Side-chain replacements in an antibody Fv designed against an OmpA-like domain

The target is an OmpA-like domain-containing protein from Fusobacteriales, and the sequence used may represent a single domain of it. The site spans strands, helices and adjoining loops, where charged side chains lie among hydrophobic patches.

Target sequence: MLNSEAPKEMTIVLDERSLNFDFDKSNVKPEYYDLLNNIKEFVEQNNYEITIVGHTDSIGSNAYNFKLSRRRAESVKAKLLEFGLTEDRIVGIEAMGEEQPIATNETKEGRAQNRRVEFKLIQRENK

Starting Fv: VH: QITLKESGPTLVKPTQTLTLTCTVSGFSHTGFRDHWIRQPPGKALEWLGVIDSFDKKTYNAAFMSRLTITKDNSKNQVVLTMNNMDPVDTATYYCARGGLYIRYIDYWGQGTLVTVSS VL: DIQMTQSPSSLSASVGDRVTITCKASQDINFRLAWYQQKPGKAPKLLIYDTDWRYTGVPDRFSGSGYGTDFTFTISSLQPEDIATYFCQQYRSYPYTFGQGTKLEIK

Predicted complex (target, then binder):
Amino acid sequence: MLNSEAPKEMTIVLDERSLNFDFDKSNVKPEYYDLLNNIKEFVEQNNYEITIVGHTDSIGSNAYNFKLSRRRAESVKAKLLEFGLTEDRIVGIEAMGEEQPIATNETKEGRAQNRRVEFKLIQRENK
Amino acid sequence: QITLKESGPTLVKPTQTLTLTCTVSGFSHTGFRDHWIRQPPGKALEWLGVIDSFDKKTYNAAFMSRLTITKDNSKNQVVLTMNNMDPVDTATYYCARGGLYIRYIDYWGQGTLVTVSS
Amino acid sequence: DIQMTQSPSSLSASVGDRVTITCKASQDINFRLAWYQQKPGKAPKLLIYDTDWRYTGVPDRFSGSGYGTDFTFTISSLQPEDIATYFCQQYRSYPYTFGQGTKLEIK
């Protein structure tokens, strides 16, 4: 019943308030392991496949931010695999750099919202 | 293993309608787009269009007046229909896979050569 | 439509040579460029996406670089099995468009 009512498609957004990286770092800090493990379990329980999408704010060059967003998304993928998510559930990684802001880059708070990782979830049809 | 296979006629007369079927296997999940691309002999590849898992279609404007792409999820098939064929439409036709959120194309079918002549 | 202009159209090189192919987009495509290898009578094979990211199983002698409108594909040390046509493709916007190809031959 719960799985039949889960949305076919959804997005989970982890901005800097939910999961952050130290300056110029791409490793996932241990304080976020439970959050990522909960996402892994949610994906499995509801039979989703995921795409991991990295984003940055506008500080720095476009080329630099593209590479940073890619490294951060790769680190999140690596951690999910370490927690036991099977690789076939991960459709892939998308790196957007600074090209898709969700808030203004003119304020500290807006930039924190843009520094994020998104999980794009699409439900498999059956088991 | 992920596979895509094009099937349909290899010879079509001018003015006739071409129908090609792409049968996919090794993946049966939503979240992918199905592209049609062709390669005229000795020329660059031409992107024809795409259909997603929600039946949203985007066509190349150069072909959109005679092009239809449909999807049958129960048969794991994507169908290309192209009206009013002309000898310049002679090409190898490919179906290919891209993700809904992944923009690059990662798997291609082997292609089928379609010759348009009288 | 975004036009992709590739050069050279053909290239002869010796085994072990460094090979460079360029691709120029008529509009900014930021990093949304792929490189394909196509052998005669075969489907294209993805080598590199997002400018410089090697696809799974692609040897590290293949690399890419660039951003915006000017892109480079490099084979660091040409091998006999690398004889093929190589082409770029932009996927920043529809319609997706392809370079006309570079035919690579051994001297």
């Amino acid at each position: 019943m719960l799985n039949s009512e889960a949305p076919k498609e959804m997005t989970i957004v982890l901005d800097e308030r939910s999961l952050n990286f130290d300056f110029d770092k791409s490793n996932v800090k241990p304080e976020y392991y439970d959050l990522l493990n909960n996402i892994k379990e949610f994906v499995e329980q509801n039979n989703y496949e995921i795409t991991i999408v990295g984003h940055t704010d506008s500080i720095g060059s476009n080329a630099y931010n593209f590479k940073l967003s890619r490294r951060r998304a790769e680190s999140v993928k690596a951690k999910l695999l370490e927690f036991g998510l099977t690789e076939d559930r991960i459709v892939g990684i998308e790196a957007m750099g600074e090209e898709q802001p969700i808030a203004t880059n003119e304020t500290k708070e807006g930039r924190a919202q843009n520094r994020r990782v998104e999980f794009k979830l699409i439900q498999r049809e059956n088991k | 293993q992920i596979t895509l296979k094009e099937s349909g006629p290899t010879l079509v007369k001018p003015t006739q309608t071409l129908t090609l079927t792409c049968t996919v296997s090794g993946f049966s999940h939503t979240g992918f787009r199905d592209h049609w691309i062709r390669q005229p002999p000795g020329k660059a590849l031409e992107w024809l269009g795409v259909i997603d898992s929600f039946d949203k279609k985007t066509y190349n404007a150069a072909f959109m007046s005679r092009l239809t792409i449909t999807k049958d999820n129960s048969k794991n098939q994507v169908v290309l229909t192209m009206n009013n064929m002309d000898p310049v439409d002679t090409a190898t036709y490919y179906c290919a896979r891209g993700g809904l959120y992944i923009r690059y194309i990662d798997y291609w079918g082997q292609g089928t050569l379609v010759t348009v002549s009288s | 439509d975004i036009q992709m202009t590739q050069s050279p159209s053909s290239l002869s090189a010796s085994v072990g040579d460094r090979v460079t192919i360029t691709c120029k987009a008529s509009q900014d495509i930021n990093f949304r460029l792929a490189w394909y290898q196509q052998k005669p009578g075969k489907a294209p094979k993805l080598l590199i996406y997002d400018t410089d990211w090697r696809y799974t199983g692609v040897p590290d002698r293949f690399s890419g670089s660039g951003y915006g409108t000017d892109f480079t594909f490099t084979i660091s040390s040409l091998q006999p099995e690398d004889i093929a046509t190589y082409f770029c493709q932009q996927y920043r916007s529809y319609p997706y468009t392809f370079g006309q190809g570079t035919k690579l031959e051994i001297k």

Nothing here has been assayed, and all structures and effects on binding are a model's predictions. Numbering is sequential along each chain and follows no antibody scheme. Binder residues carry the prefix VH or VL, and unprefixed residues belong to the target. Each variant is built from, and compared with, the best design so far, called the parent.

The first variant, VH G31->Y, replaces a CDR-H1 glycine that only grazes the target's I122. It is predicted to bind far more weakly, and the model cannot place it reliably on the target. There may be too little room for a ring, or the loop may need a backbone conformation that favors glycine.

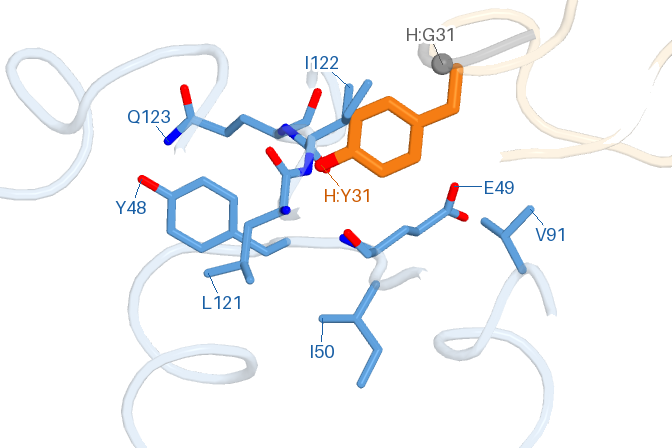
VH G31->Y is laid onto the parent's pose near E49, V91 and I122, with the old residue gray, the new one orange and target residues blue. Dashes in these pictures mark polar contacts in a single prediction; only those that persist from model to model count as bonds in the text.

In VL F31->M/W53->Q, the outgoing CDR-L1 phenylalanine rests against F66 and A95, and the CDR-L2 tryptophan against R70, E74 and I93. Predicted binding is essentially unchanged, so the parent stays. The methionine retains F66 and the glutamine retains R70, whose salt bridge passes from VL D52 to VL D50. Both replacements may be tolerated, or their effects may cancel.

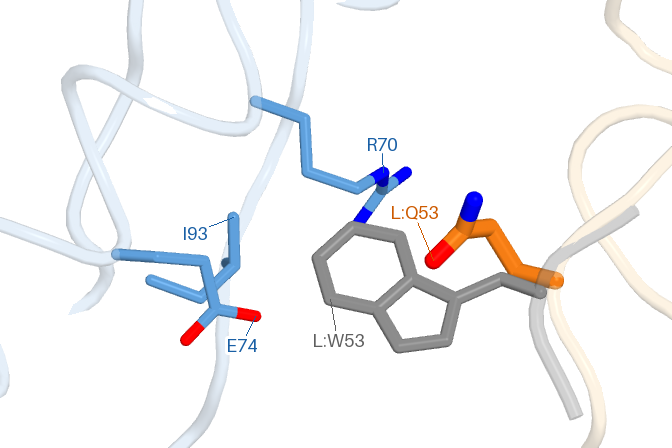
VL W53->Q is shown with the target's R70, E74 and I93.

VL R32->K/D50->E preserves both charges. The arginine, in CDR-L1, forms a salt bridge with E94 and a hydrogen bond to the A95 backbone, while the CDR-L2 aspartate touches F66 and lies near the like-charged E94. The variant underperforms severely in silico and has no dependable pose. Lysine may fail to reproduce the arginine's hydrogen bonding, or the longer glutamate may increase repulsion from E94, but the two effects cannot be separated.

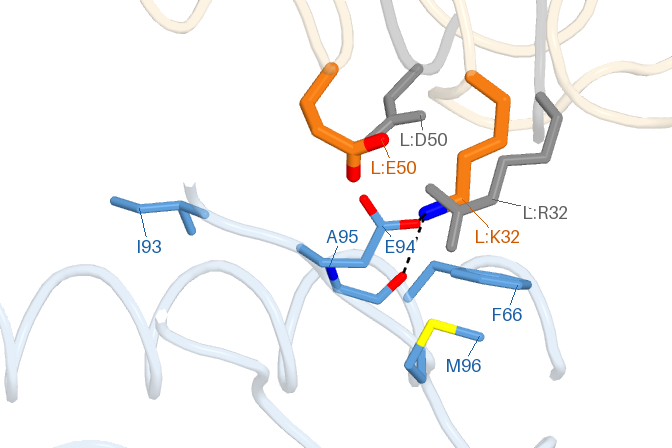
VL R32->K/D50->E is shown with the target's F66, E94 and A95.

VH H29->Y/L100->I replaces a CDR-H1 histidine that has no lasting target contact and a CDR-H3 leucine that lies against I122. The pair is predicted to strengthen binding and is carried forward. The tyrosine reaches E49, I90 and V91 and hydrogen-bonds to the I90 backbone, whereas the isoleucine only brushes I122. VH T30 and VH G31 gain backbone hydrogen bonds to E49, and VH T30 now touches I122. Anchoring of CDR-H1 by the tyrosine is a plausible explanation, although neither replacement is tested alone.

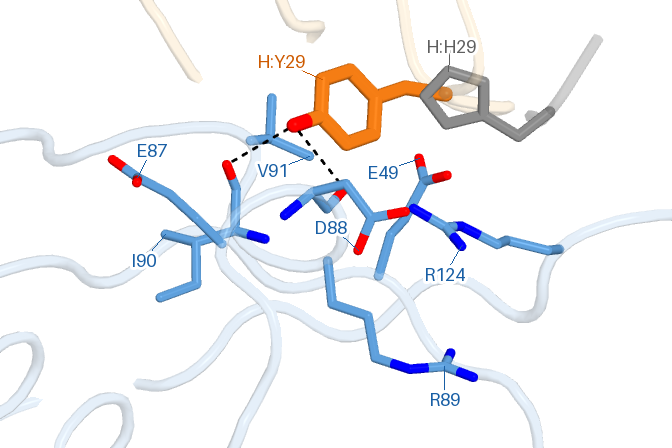
VH H29->Y is shown with target residues including E49, I90 and V91.

In this new parent, VL W53 lies against R70 and E74 and hydrogen-bonds to the latter. VL W53->R is predicted to weaken binding greatly, leaving no credible placement for the Fv. A likely reason is that it trades an aromatic face suited to R70 for a charge that repels it.

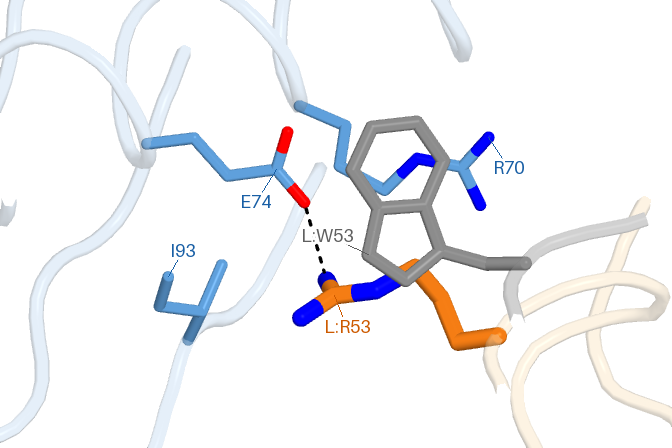
VL W53->R is shown with the target's R70, E74 and I93.

VH F54->S removes a CDR-H2 ring that covers E9 and I122. This variant is predicted to bind more weakly. Serine makes no steady contact and the pose shifts, so that VH I100 gains contacts with T51 and E94 while CDR-H1 loses those from VH Y29 to V91 and from VH T30 to E49 and I122. The ring probably helps to set the orientation of the heavy chain.

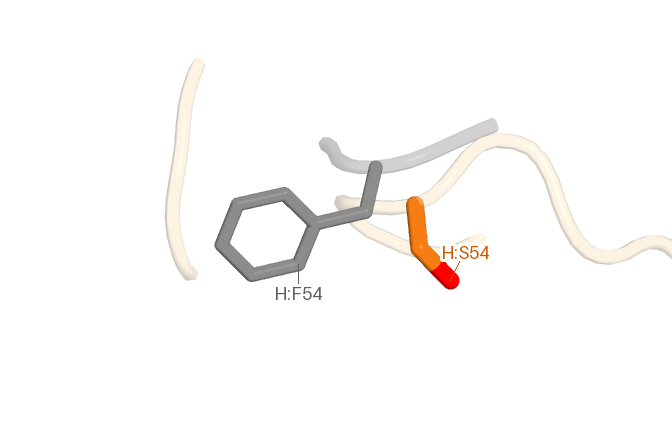
VH F54->S is shown with the parent laid onto the variant's pose.

VH Y104->V alters a CDR-H3 tyrosine that has only glancing contact with I93. It underperforms in silico. Valine does not engage the target, the pose moves, and both CDR-H1 backbone hydrogen bonds to E49 disappear. A short, branched side chain may support the loop less well than a longer one.

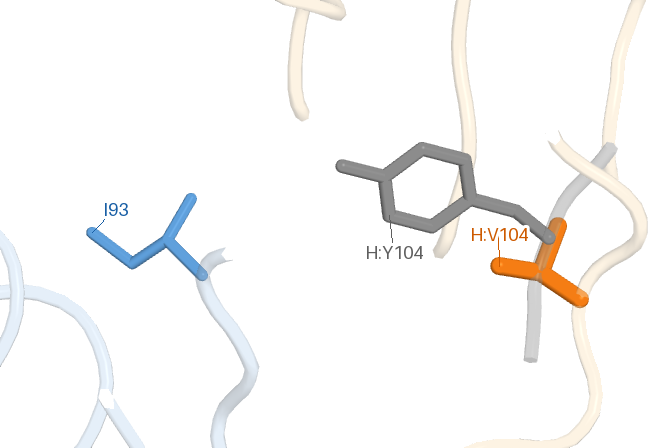
VH Y104->V is shown with the target's I93.

With VH F54->K, the ring against E9 and I122 gives way to a flexible, positive side chain. The replacement is predicted to weaken binding. Lysine forms no lasting salt bridge with E9, and the pose shifts with CDR-H1 losses like those seen for serine. Together, the two variants suggest that this position needs a broad nonpolar surface more than a complementary charge.

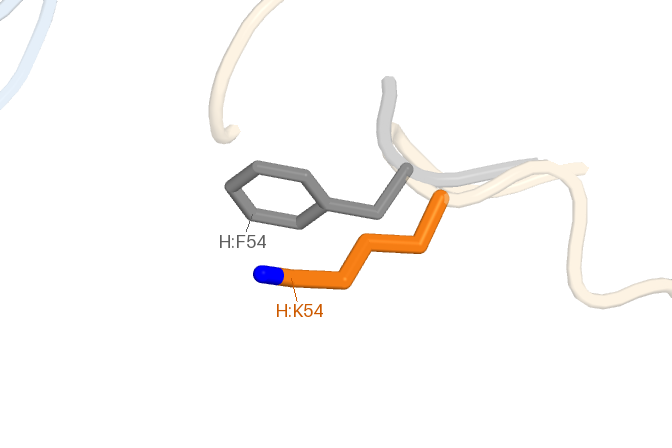
VH F54->K is shown with the parent superimposed on the variant's pose.

VL D52->E lengthens a CDR-L2 aspartate that forms salt bridges with K67 and R70. It performs on a par with the parent in silico and is not retained. Glutamate keeps the bridge to K67, VL Y49 and VL D50 take up R70, and VL W53 loses its packing against E74. The contacts along this helix appear able to rearrange at little net cost.

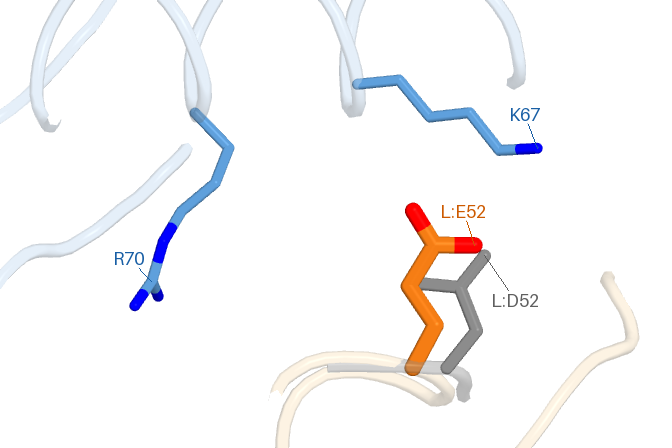
VL D52->E is shown with the target's K67 and R70.

VH T30->N/I102->G changes two loops. The threonine touches I122 and makes a backbone hydrogen bond to E49, while the CDR-H3 isoleucine sits against G92 and I93. The variant is predicted to bind more weakly. In a shifted pose, asparagine merely skims E9, glycine has no steady contact, and VH G31 loses its bond to E49. New contacts from VH I100 and VH Y101 apparently do not compensate, and either replacement could be responsible.

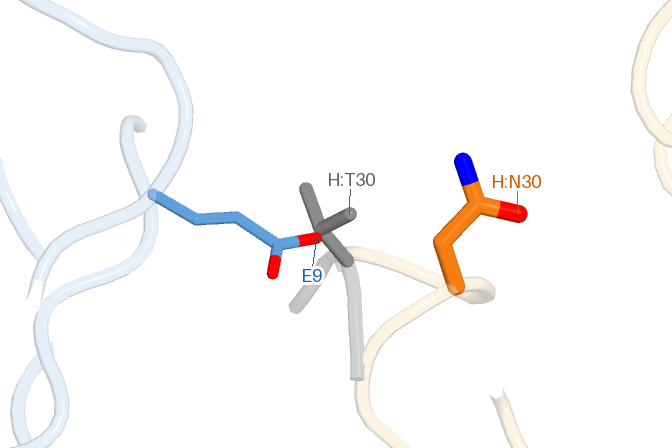
VH T30->N is shown near the target's E9, with the parent laid onto the variant's pose.

VL F31->M now appears alone, at a position where the parent's phenylalanine touches F66. The variant is predicted to bind more tightly and becomes the parent. Methionine touches the same residue, so the contacts do not explain the gain, though a flexible chain may fit the ring better. VL W53->Q may have masked this benefit in the earlier pair, but that variant had a different parent.

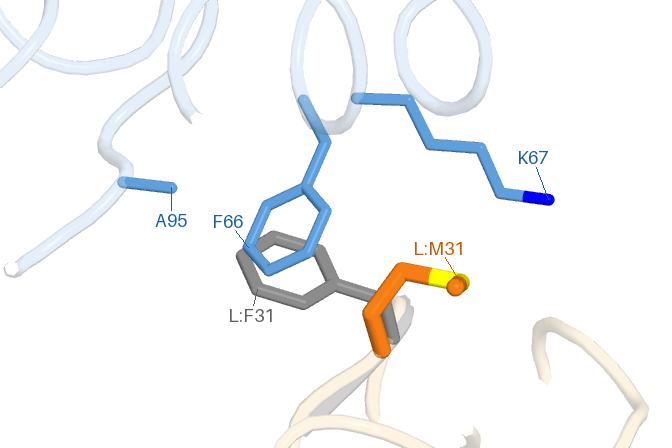
VL F31->M is shown with the target's F66, K67 and A95.

VH T30->Y/G31->W places aromatic residues at both positions that make backbone hydrogen bonds to E49, the first of which also touches I122. It underperforms by a wide margin in silico, and no trustworthy pose emerges. As with VH G31->Y, a large residue in place of the glycine is a likely cause, though this pair does not isolate it.

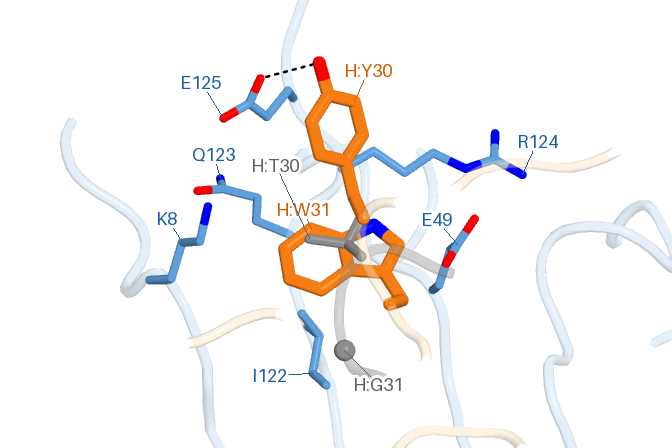
VH T30->Y/G31->W is shown with target residues including E49, I122 and R124.

VH T30->F replaces only the threonine beside E49 and I122. Predicted binding stays about level, and the parent is kept. The backbone hydrogen bond to E49 survives, and the ring lies against R124 and E125 instead of I122. This tolerance of a ring points further to VH G31 as the sensitive position in the preceding pair.

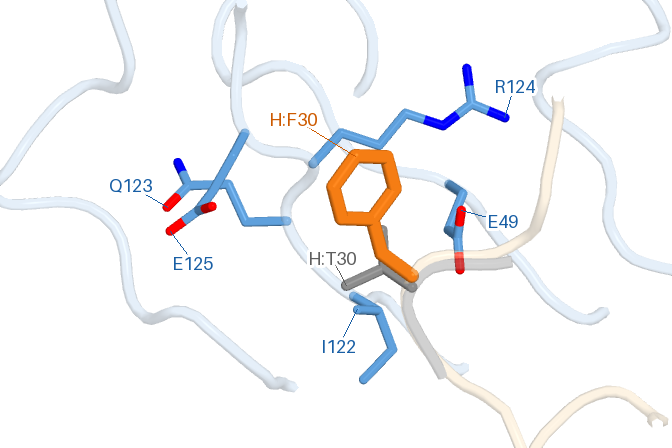
VH T30->F is shown with the target's E49, I122, R124 and E125.

VH F27->W enlarges a CDR-H1 residue that rests on R124. The variant ties with the parent in silico and is set aside. Tryptophan has no persistent target contact, but VH Y29 gains contacts with E49 and D88, which may offset the loss.

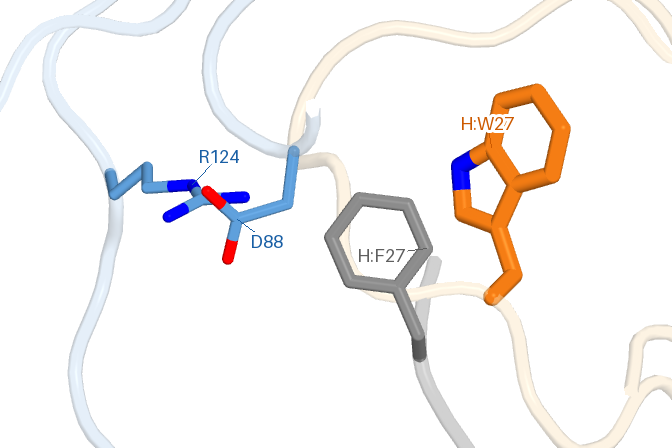
VH F27->W is shown with the target's D88 and R124.

VH I102->V takes one carbon from the side chain lying over G92. The variant is predicted to bind much more weakly. Valine still touches G92 and also I93, but the contacts of neighboring loops change: VH Y29 loses V91 and VH T30 loses its bond to E49, while VH S28, VH F32 and VH F54 find new partners. Isoleucine may help to hold the heavy chain in register, though the contacts do not account for so large an effect.

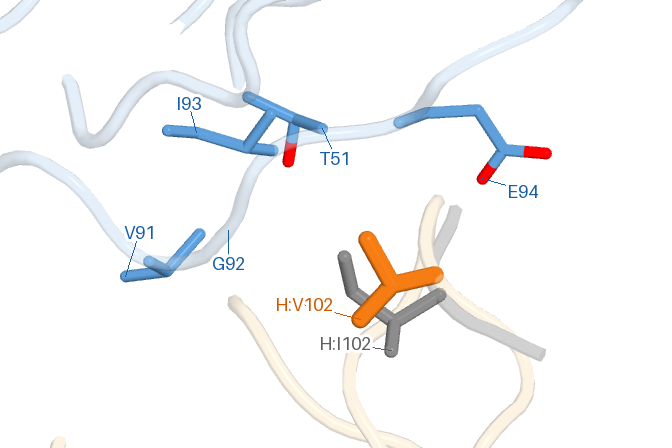
VH I102->V is shown with the target's T51, V91, G92 and I93.

VL D50->L removes the charge from a residue that touches F66 and has a backbone hydrogen bond with R70. It is predicted to weaken binding sharply. Leucine lies against R70 without that bond and no longer touches F66. The aspartate's charge near R70 is probably worth more than any relief of repulsion from E94.

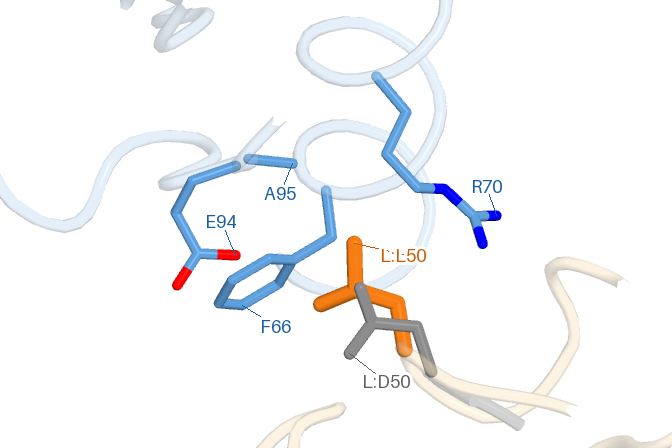
VL D50->L is shown with the target's F66, R70, E94 and A95.

VH Y104->R puts a long, positive side chain in place of the tyrosine that grazes I93. It outperforms the parent in silico and is kept. The arginine lies near the like-charged R70, so its own contacts do not explain the result. The benefit may be indirect, since VH I102 gains T51, VL N30 reaches E99 and VL R92 forms a salt bridge with E99, although VL W53 loses its packing on E74.

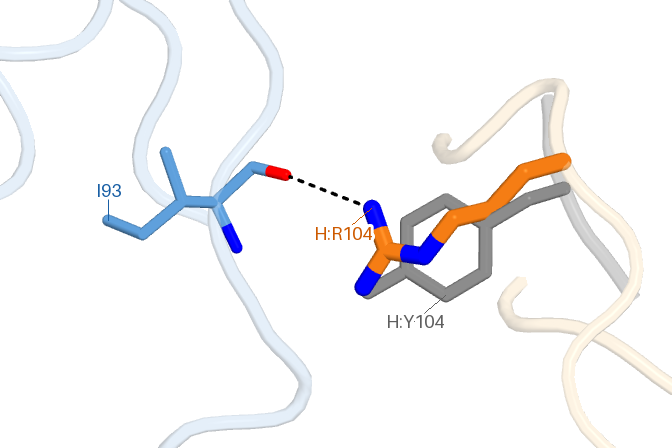
VH Y104->R is shown with the target's I93.

The best design of the series combines VH H29->Y/L100->I/Y104->R with VL F31->M. It is predicted to bind far more tightly than the starting Fv, and its interface is modelled with confidence.

Final Fv: VH: QITLKESGPTLVKPTQTLTLTCTVSGFSYTGFRDHWIRQPPGKALEWLGVIDSFDKKTYNAAFMSRLTITKDNSKNQVVLTMNNMDPVDTATYYCARGGIYIRRIDYWGQGTLVTVSS VL: DIQMTQSPSSLSASVGDRVTITCKASQDINMRLAWYQQKPGKAPKLLIYDTDWRYTGVPDRFSGSGYGTDFTFTISSLQPEDIATYFCQQYRSYPYTFGQGTKLEIK

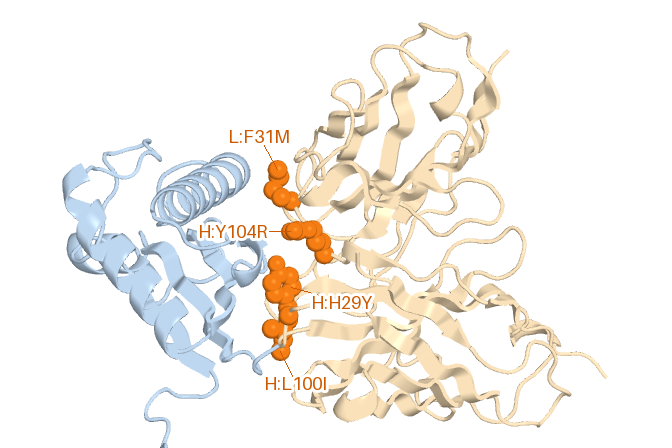
The final complex is shown with the target pale blue, the binder pale orange and the side chains that differ from the start as orange spheres.

On the heavy chain, the predictions favor aromatic and aliphatic side chains against the target's strands and adjoining loop. These are tyrosine at VH 29 by I90 and V91 (tested only together with isoleucine at VH 100), phenylalanine at VH 54 over E9 and I122, and isoleucine at VH 102 over G92. VH Y101, never varied, hydrogen-bonds to E9 and covers T51, K120 and I122. The backbone bonds to E49 are compatible with threonine or phenylalanine at VH 30 alongside glycine at VH 31. At VH 104, arginine is preferred to tyrosine, and tyrosine to valine.

On the light chain, the predictions favor methionine at VL 31 against F66, tryptophan at VL 53 against R70, and complementary charges around them. Aspartate at VL 50 and either acid at VL 52 suit the helix bearing K67 and R70, while VL R32 and VL R92 meet the acidic patch of E94 and E99. The changes to avoid are bulk at VH 31, serine or lysine at VH 54, a shorter side chain at VH 102, leucine at VL 50 and arginine at VL 53. Even conservative replacements deserve caution, since VH I102->V and VL R32->K/D50->E both carry large predicted losses.